Antibody variants against a stress-response A/B barrel protein

The target is a stress-response A/B barrel domain-containing protein from leotiomyceta: MSDIEHIVLWPFKNTSDLEFAAQAIKSTVGKARHDGEPYVLSVKCGTTRPSPPVRSRGFNLASIIRFRTDDDRSYFVKEDPAHKELVGLVKDKLASDILVLDFIDGAVEHIPTTAC

The starting antibody Fv, numbered sequentially along each chain: VH: EVQLVQSGAEVKKPGSSVKVSCKASGYTFIYSVIHWVRQAPGQGLEWIGEIEPGHGVRNYNQKFKDRATLTVDKSTSTAYMELSSLRSEDTAVYYCAQEFQLTDFGSLLGIWGQGTLVTVSS VL: DIQMTQSPSSVSASVGDRVTITCKASQGISAQLAWYQQKPGKSPKLLIYATGFLMSGVPSRFSDSGSGTDFTLTISSLQPEDFATYFCQQTYDDHPTFGGGTKVEIK

Co-folded model of the target and the binder:
Amino acid sequence: MSDIEHIVLWPFKNTSDLEFAAQAIKSTVGKARHDGEPYVLSVKCGTTRPSPPVRSRGFNLASIIRFRTDDDRSYFVKEDPAHKELVGLVKDKLASDILVLDFIDGAVEHIPTTAC
Amino acid sequence: EVQLVQSGAEVKKPGSSVKVSCKASGYTFIYSVIHWVRQAPGQGLEWIGEIEPGHGVRNYNQKFKDRATLTVDKSTSTAYMELSSLRSEDTAVYYCAQEFQLTDFGSLLGIWGQGTLVTVSS
Amino acid sequence: DIQMTQSPSSVSASVGDRVTITCKASQGISAQLAWYQQKPGKSPKLLIYATGFLMSGVPSRFSDSGSGTDFTLTISSLQPEDFATYFCQQTYDDHPTFGGGTKVEIK
């Protein structure tokens, strides 16, 4: 029903890599296809702002990819060569694990199931 | 940096239960996905299940769903795996492992405990 | 469950040999495969994930390939520290499963 918001928080080692990483995220996600057709609804990406007091916990870049369905999100992560290309471009530039957060606007108190 | 330290070896009789602990040192354990995997002597690896304590989600291998219980004590950063109705075939080294999330690929087991030998014999 | 069939079960090799280990999935898993190394008395160690991504500190003599159902791990020039048991694991679904393991022994 509602779109899936796929958030990734990135802890890059060096701030000199942030522009490259943001461009890599937008470029590789822009290549995403399922059966030859685009399926990603939007991609947003930018440097997390160091607004006082700083609460970023080392996550200096954020991305949000929007999908129509959980199937599209799962395909992006598991099947789409664009996702593997992105990981290959950035994995060695990270200081630690990424944080992945998936949510549906307005879906609170319960984890949705695909059968509902 | 992150270490998983498991409880010591146990010798159990058939029909009893065992509870293995897995204490994490390092940052932010209470939200990490912890997997449990066992290895019988001279055998391969068998996944028992996982627990994600941030949402309270537990996922079990169907083979173990009626006998295995995964829990977390957030105040001590300790995960637990309890296996009931033990039989000789349950003799194995039991491992806890923290999921590696440097990417958003699935169940990658990046940090492993040292293992806990559980021996079930009459 | 996705069954992972690993072969051979053991291989005898000398230092400097090229070693190839295969892993076959019972259904398509895209590139969602990982390889682990386990030395006697030790826990497994993640070597390679998502087909082609080496963990930090893993020597470049380790590589893997494959997509779909058929995967290989290659050690291009076996070193003394590489004598161990190797396991594949699929990460495609919510129920990870492992190959039976391949023991690499000194000839």

Every structure and binding change here is a computed prediction, not an experimental observation.

Think of light Ser30→Tyr with light Tyr92→Ala as a large downgrade to predicted binding. In the starting design, both original residues hydrogen-bond to target Lys78 and Glu79, and the tyrosine also lies against them. Alanine removes that ring, while a tyrosine at light position 30 may crowd the same patch. The variant has no reliable modelled placement, so either swap could be responsible. The starting design remains the incumbent.

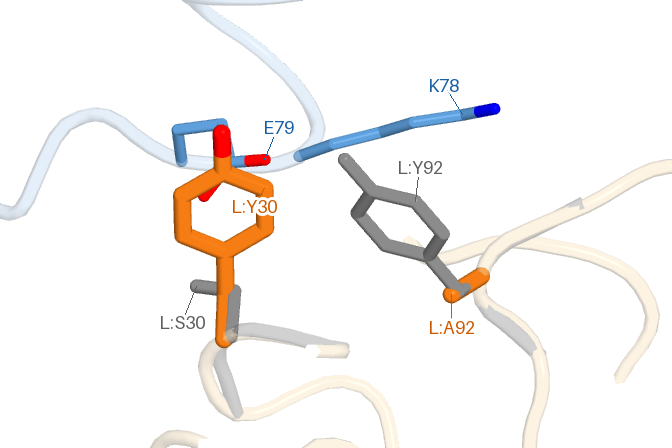
Light Tyr92→Ala and Ser30→Tyr, laid onto the earlier pose, with old side chains gray, new ones orange, and target Lys78 and Glu79 blue. In every panel, a dashed line is a polar contact in that particular model; the discussion ignores those that don't recur across predictions.

Under light Phe53→Met and light Asp93→Asn, predicted affinity falls steeply. Light Phe53 rests along a target helix, covering Lys84, Val87, Gly88 and Lys91, whereas light Asp93 only grazes target Lys78. Flexible methionine may cover the helix less well than a flat ring, though losing a negative charge near lysine could also matter. Neither swap is kept.

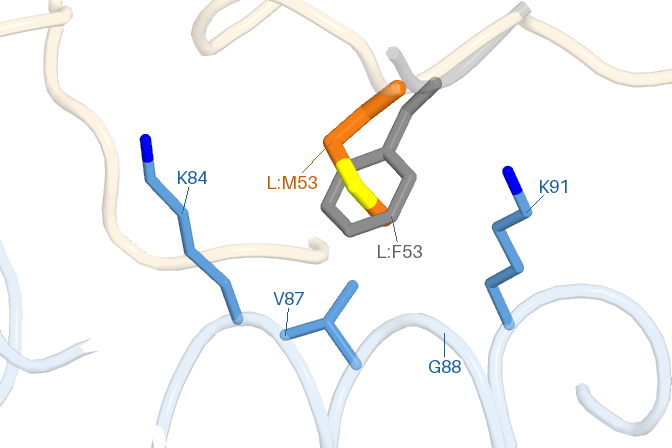
Light Phe53→Met beside target Lys84, Val87, Gly88 and Lys91.

Versus the incumbent, heavy Leu102→Ile with light Phe53→Tyr is predicted to bind better. Tyrosine preserves the ring's helix contacts and adds a hydrogen bond to the backbone of target Lys84, against which light Ala31 now also settles. Heavy Leu102 lies against target Leu94, while its replacement merely brushes target Leu94, Asp97 and Ile98. The added bond is a plausible source of the gain, although the swaps are not tested apart. This variant becomes the incumbent.

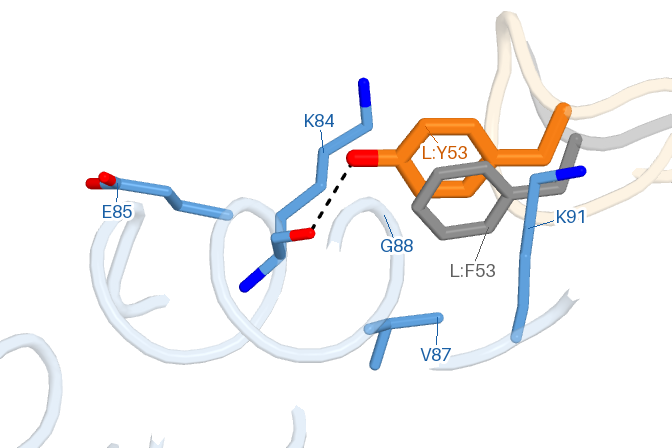
Light Phe53→Tyr with target Lys84, Glu85, Val87, Gly88 and Lys91.

The prediction for heavy Tyr31→Ala, heavy Phe100→Tyr and light Leu54→Asp: strongly affinity-reducing. Heavy Tyr31 has no lasting contact, heavy Phe100 skims target Asp97, and light Leu54 hydrogen-bonds through its backbone to target Lys91. Aspartate could in principle keep that bond, so these contacts do not explain the loss. The incumbent stands.

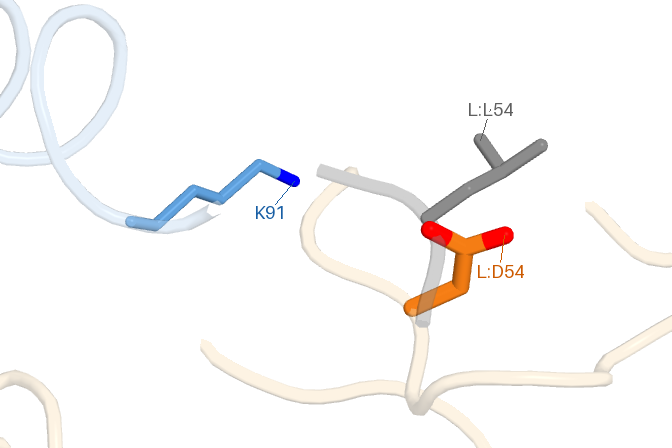
Light Leu54→Asp near target Lys91.

Think of heavy Arg58→Ser with light Tyr53→Glu as a major setback for modelled binding. The arginine makes only glancing contact with target Thr114 and Ala115, but the tyrosine spans the target helix from Lys84 to Lys91. Glutamate might seem suited to those lysines, yet it offers no broad face for target Val87 and Gly88 between them. Lost packing is the likelier cause, and the pair is dropped.

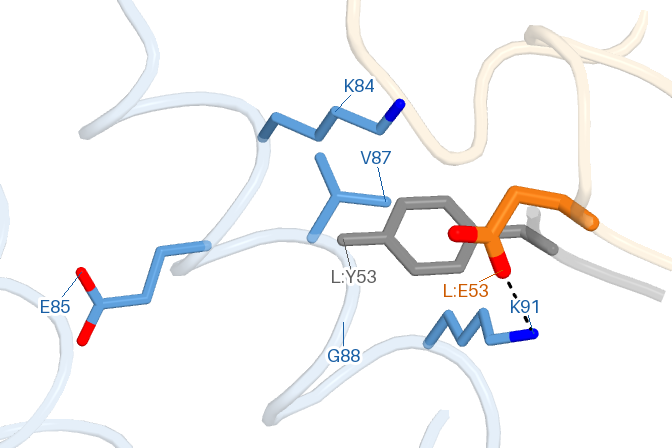
Light Tyr53→Glu alongside target Lys84, Glu85, Val87, Gly88 and Lys91.

Under light Leu54→Val and light Asp93→Arg, computed affinity drops sharply. Arginine reverses a charge at the edge of target Lys78 and may repel it. Valine branches close to the main chain and could disturb the backbone bond from light position 54 to target Lys91. No dependable complex emerges to check either idea, and the incumbent is unchanged.

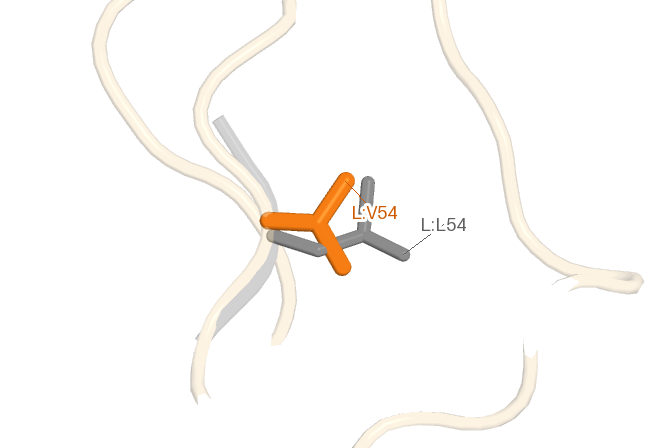
Light Leu54→Val laid onto the earlier pose, with no target residue close enough to draw.

Against the incumbent, heavy His55→Tyr with light Leu54→Asp is expected to bind far worse. The histidine only just reaches target Ile111, so there is little direct contact to lose. Light Leu54 has now been replaced in several poorly ranked variants, hinting that its side chain supports the loop that meets target Lys91, but other swaps accompany it each time. Both changes are discarded.

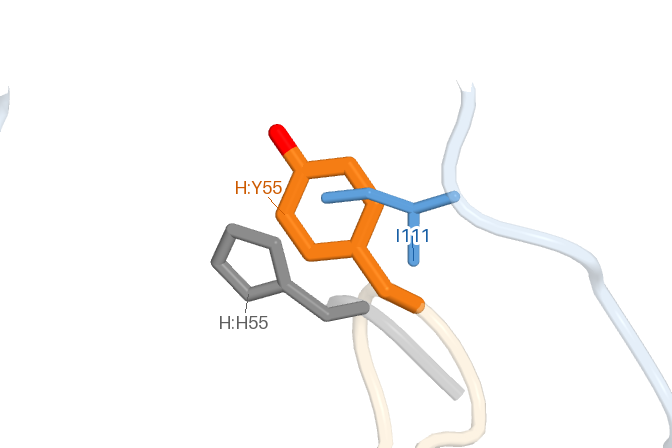
Heavy His55→Tyr near target Ile111, superimposed on the earlier pose.

The computed verdict on heavy Phe100→Tyr with light Tyr53→Phe: strongly affinity-reducing. Removing the light-chain hydroxyl presumably forfeits the bond to the backbone of target Lys84. Yet the starting design docks with phenylalanine there, while this variant finds no convincing fit. The added hydroxyl at heavy position 100, near target Asp97, may therefore contribute. The incumbent stays.

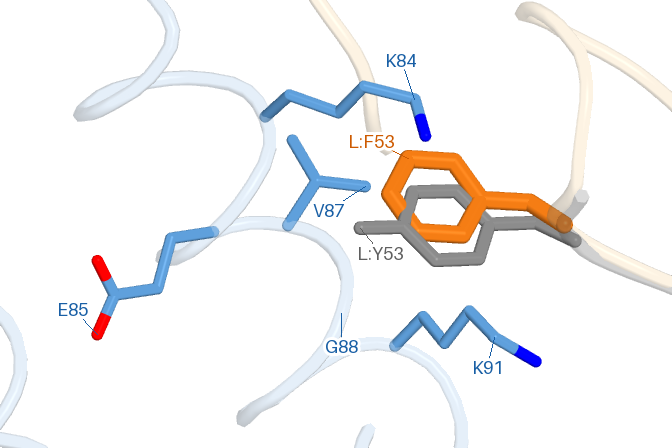
Light Tyr53→Phe laid onto the earlier pose, with target Lys84, Val87, Gly88 and Lys91.

Think of light Leu54→Lys with light Tyr92→Phe as a steep downgrade in predicted binding. Phenylalanine retains the ring that meets target Lys78 and Glu79 but lacks the hydroxyl for hydrogen bonding to the glutamate. The new lysine puts positive charge on a residue whose backbone binds target Lys91. Either could be costly, and neither is carried forward.

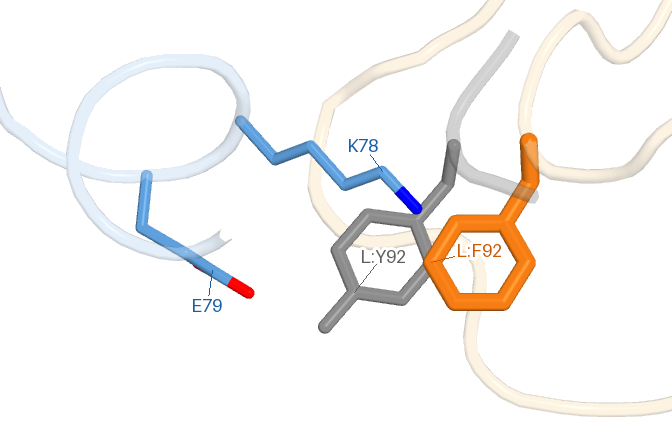
Light Tyr92→Phe beside target Lys78 and Glu79.

Under heavy Ser107→Gly and light Thr51→Val, predicted affinity goes up. Heavy position 107 makes no persistent contact before or after, and light position 51 keeps its backbone hydrogen bond to target Lys84. Elsewhere, light Gln32 comes to rest against target Lys78. The swapped residues' own contacts do not account for the gain, which may reflect an adjustment of the loops. This variant takes over as the incumbent.

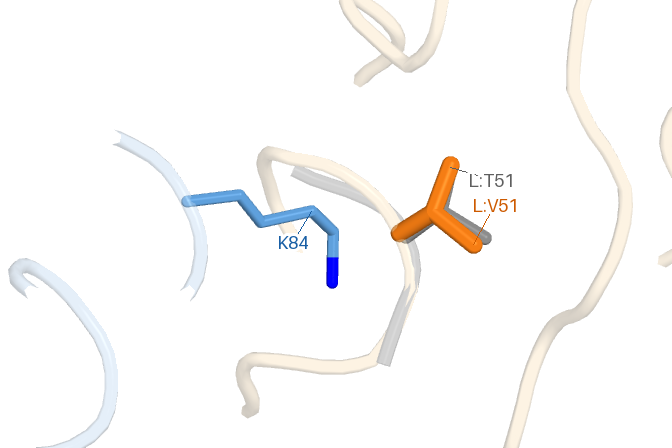
Light Thr51→Val next to target Lys84.

Compared with the incumbent, heavy His55→Ser with light Gln32→Tyr binds far worse in the model. The histidine has no stable contact by this stage, whereas the glutamine lies against target Lys78. A rigid aromatic ring may be too bulky for that space, although an indirect effect of the serine cannot be excluded. The pair is set aside.

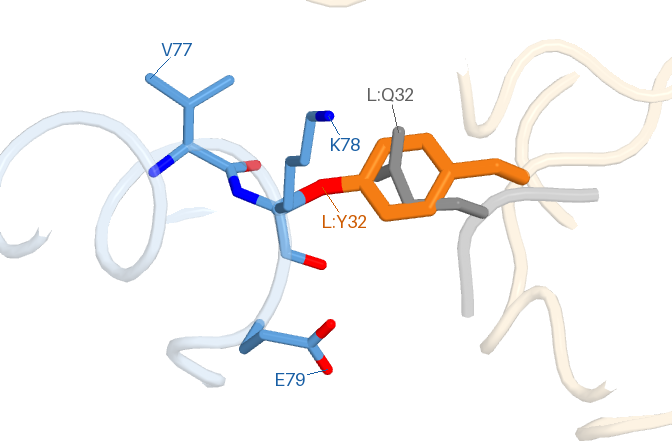
Light Gln32→Tyr with target Val77, Lys78 and Glu79.

The prediction for heavy His55→Asn with light Tyr49→Gln: greatly reduced affinity. The histidine has no regular partner on the target, and light Tyr49, a framework residue, only brushes target Lys91. Such sparse contacts leave the loss unexplained, though the tyrosine may help brace the adjoining light-chain loop. The incumbent is retained.

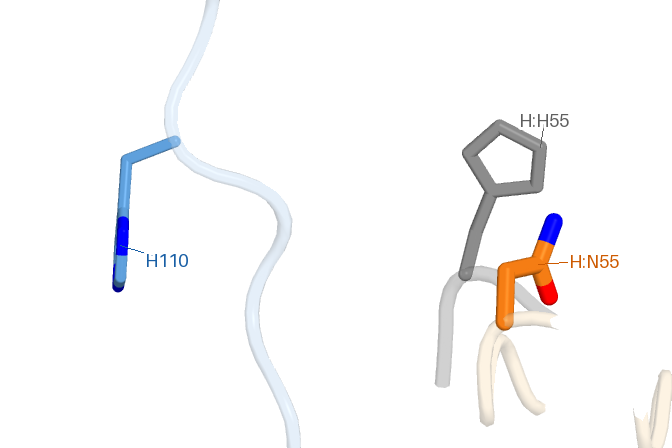
Heavy His55→Asn near target His110.

Think of light Ser30→Arg, Tyr92→Gln and Asp94→Asn together as a large downgrade to computed binding. Light Ser30 hydrogen-bonds to the backbone of target Lys78, light Tyr92 bonds to target Lys78 and Glu79, and light Asp94 grazes target Thr114. Arginine could pair with the glutamate but may not fit where serine does, and glutamine gives up the ring's packing surface. None of these swaps is kept.

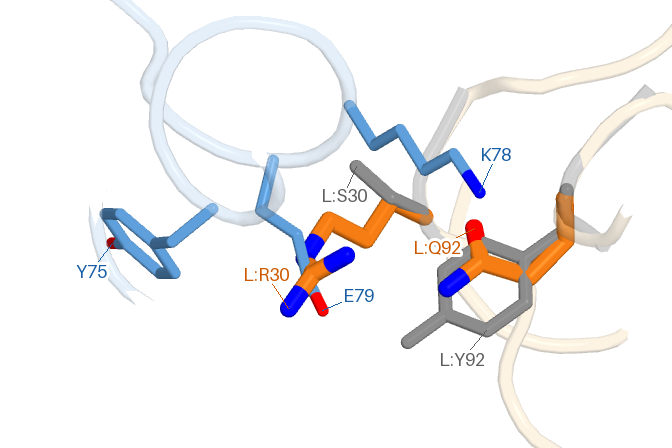
Light Tyr92→Gln and Ser30→Arg overlaid on the earlier pose, with target Tyr75, Lys78 and Glu79.

Under heavy Phe100→Ser, heavy Ile102→Leu and light Gln32→Asn, predicted affinity rises greatly. The shorter asparagine stays against target Lys78 and adds a hydrogen bond to its backbone. Heavy position 100 still only skims target Asp97, while heavy position 102 trades packing against target Leu94 for a faint touch on that aspartate. Elsewhere, heavy Gln101 gains packing with target Ile98, heavy Phe105 meets target Val77, and light Leu54 regains its backbone bond to target Lys91. The smaller side chains may let both chains seat more closely, but no single swap can be credited. All three enter the new incumbent.

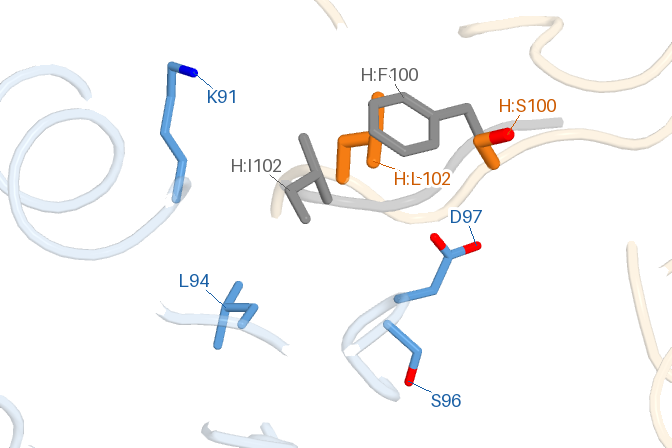
Heavy Ile102→Leu and Phe100→Ser with target Lys91, Leu94, Ser96 and Asp97.

Versus the incumbent, heavy Asp104→Ile with light Leu54→Tyr is predicted to bind far worse. The aspartate nestles against target His6, Val77 and His83 and hydrogen-bonds to both histidines. Isoleucine's side chain cannot make such bonds, which probably outweighs any nonpolar contact it offers. The tyrosine may also unsettle the backbone link to target Lys91. The incumbent holds.

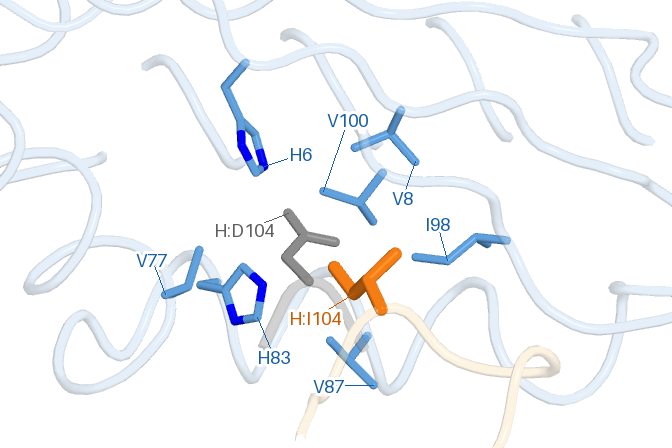
Heavy Asp104→Ile laid onto the earlier pose, among target residues including His6, Val8, Val77 and His83.

The computed verdict on light Ala50→Tyr, Tyr53→Lys and Asp93→Gln: strongly affinity-reducing. Light Ala50 sits close enough to bond to target Lys84 through its backbone, so a large ring may clash. Lysine replaces the aromatic cover of the helix with a positive charge between target Lys84 and Lys91, and glutamine removes a negative charge near target Lys78. The complex is too uncertain to separate these effects, and the swaps are not adopted.

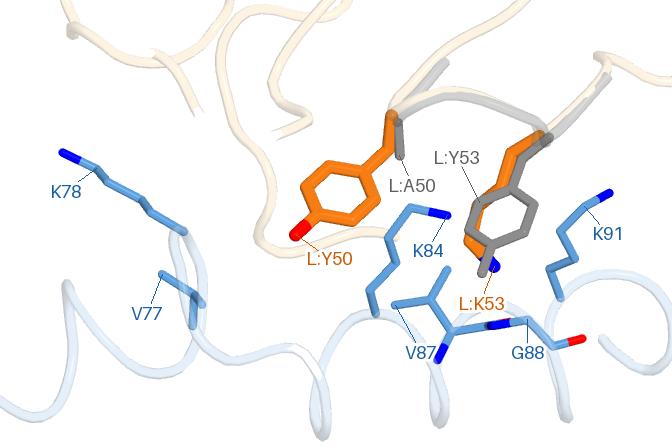
Light Tyr53→Lys and Ala50→Tyr with target Val77, Lys78, Lys84, Val87, Gly88 and Lys91.

The best design overall is the incumbent left standing: VH: EVQLVQSGAEVKKPGSSVKVSCKASGYTFIYSVIHWVRQAPGQGLEWIGEIEPGHGVRNYNQKFKDRATLTVDKSTSTAYMELSSLRSEDTAVYYCAQESQLTDFGGLLGIWGQGTLVTVSS VL: DIQMTQSPSSVSASVGDRVTITCKASQGISANLAWYQQKPGKSPKLLIYAVGYLMSGVPSRFSDSGSGTDFTLTISSLQPEDFATYFCQQTYDDHPTFGGGTKVEIK

It differs from the start by heavy Phe100→Ser and Ser107→Gly and by light Gln32→Asn, Thr51→Val and Phe53→Tyr, with heavy position 102 back at leucine. It is predicted to bind far better than the start, and its modelled interface carries moderate confidence.

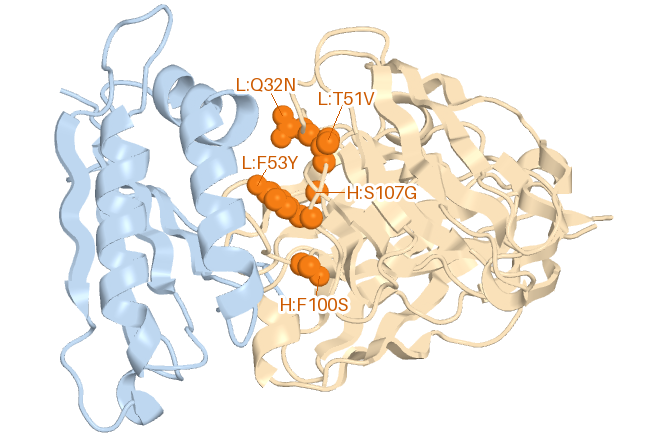
The whole final complex, with the target pale blue, the binder pale orange and side chains that differ from the start as orange spheres.

For this target, the predictions favor a light chain that follows the helical surface. Tyrosine suits light position 53, where it covers target Lys84, Val87, Gly88 and Lys91 and hydrogen-bonds to the helix backbone, while the backbones of light Ala50, Val51 and Leu54 engage the flanking lysines. Around target Lys78 and Glu79, the favored arrangement is compact polar residues, light Ser30 and Asn32, together with the ring and hydroxyl of light Tyr92.

In the heavy chain, the predictions favor Asp104 as a hydrogen-bond partner for target His6 and His83, Gln101 along target Asp97 and Ile98, Thr103 against target Val87, and Phe105 against target Val77. Small residues at heavy positions 100 and 107 accompany the gains. Because every variant combines swaps, the cautions are inferences: avoid charged or nonaromatic residues at light 53, bulk at light 30, 32 and 50, loss of tyrosine at light 92, and a nonpolar residue at heavy 104. Light Leu54, light Asp93 and heavy His55 are also best left alone, since every variant that replaces one is predicted to bind far worse, however modest their side-chain contacts appear.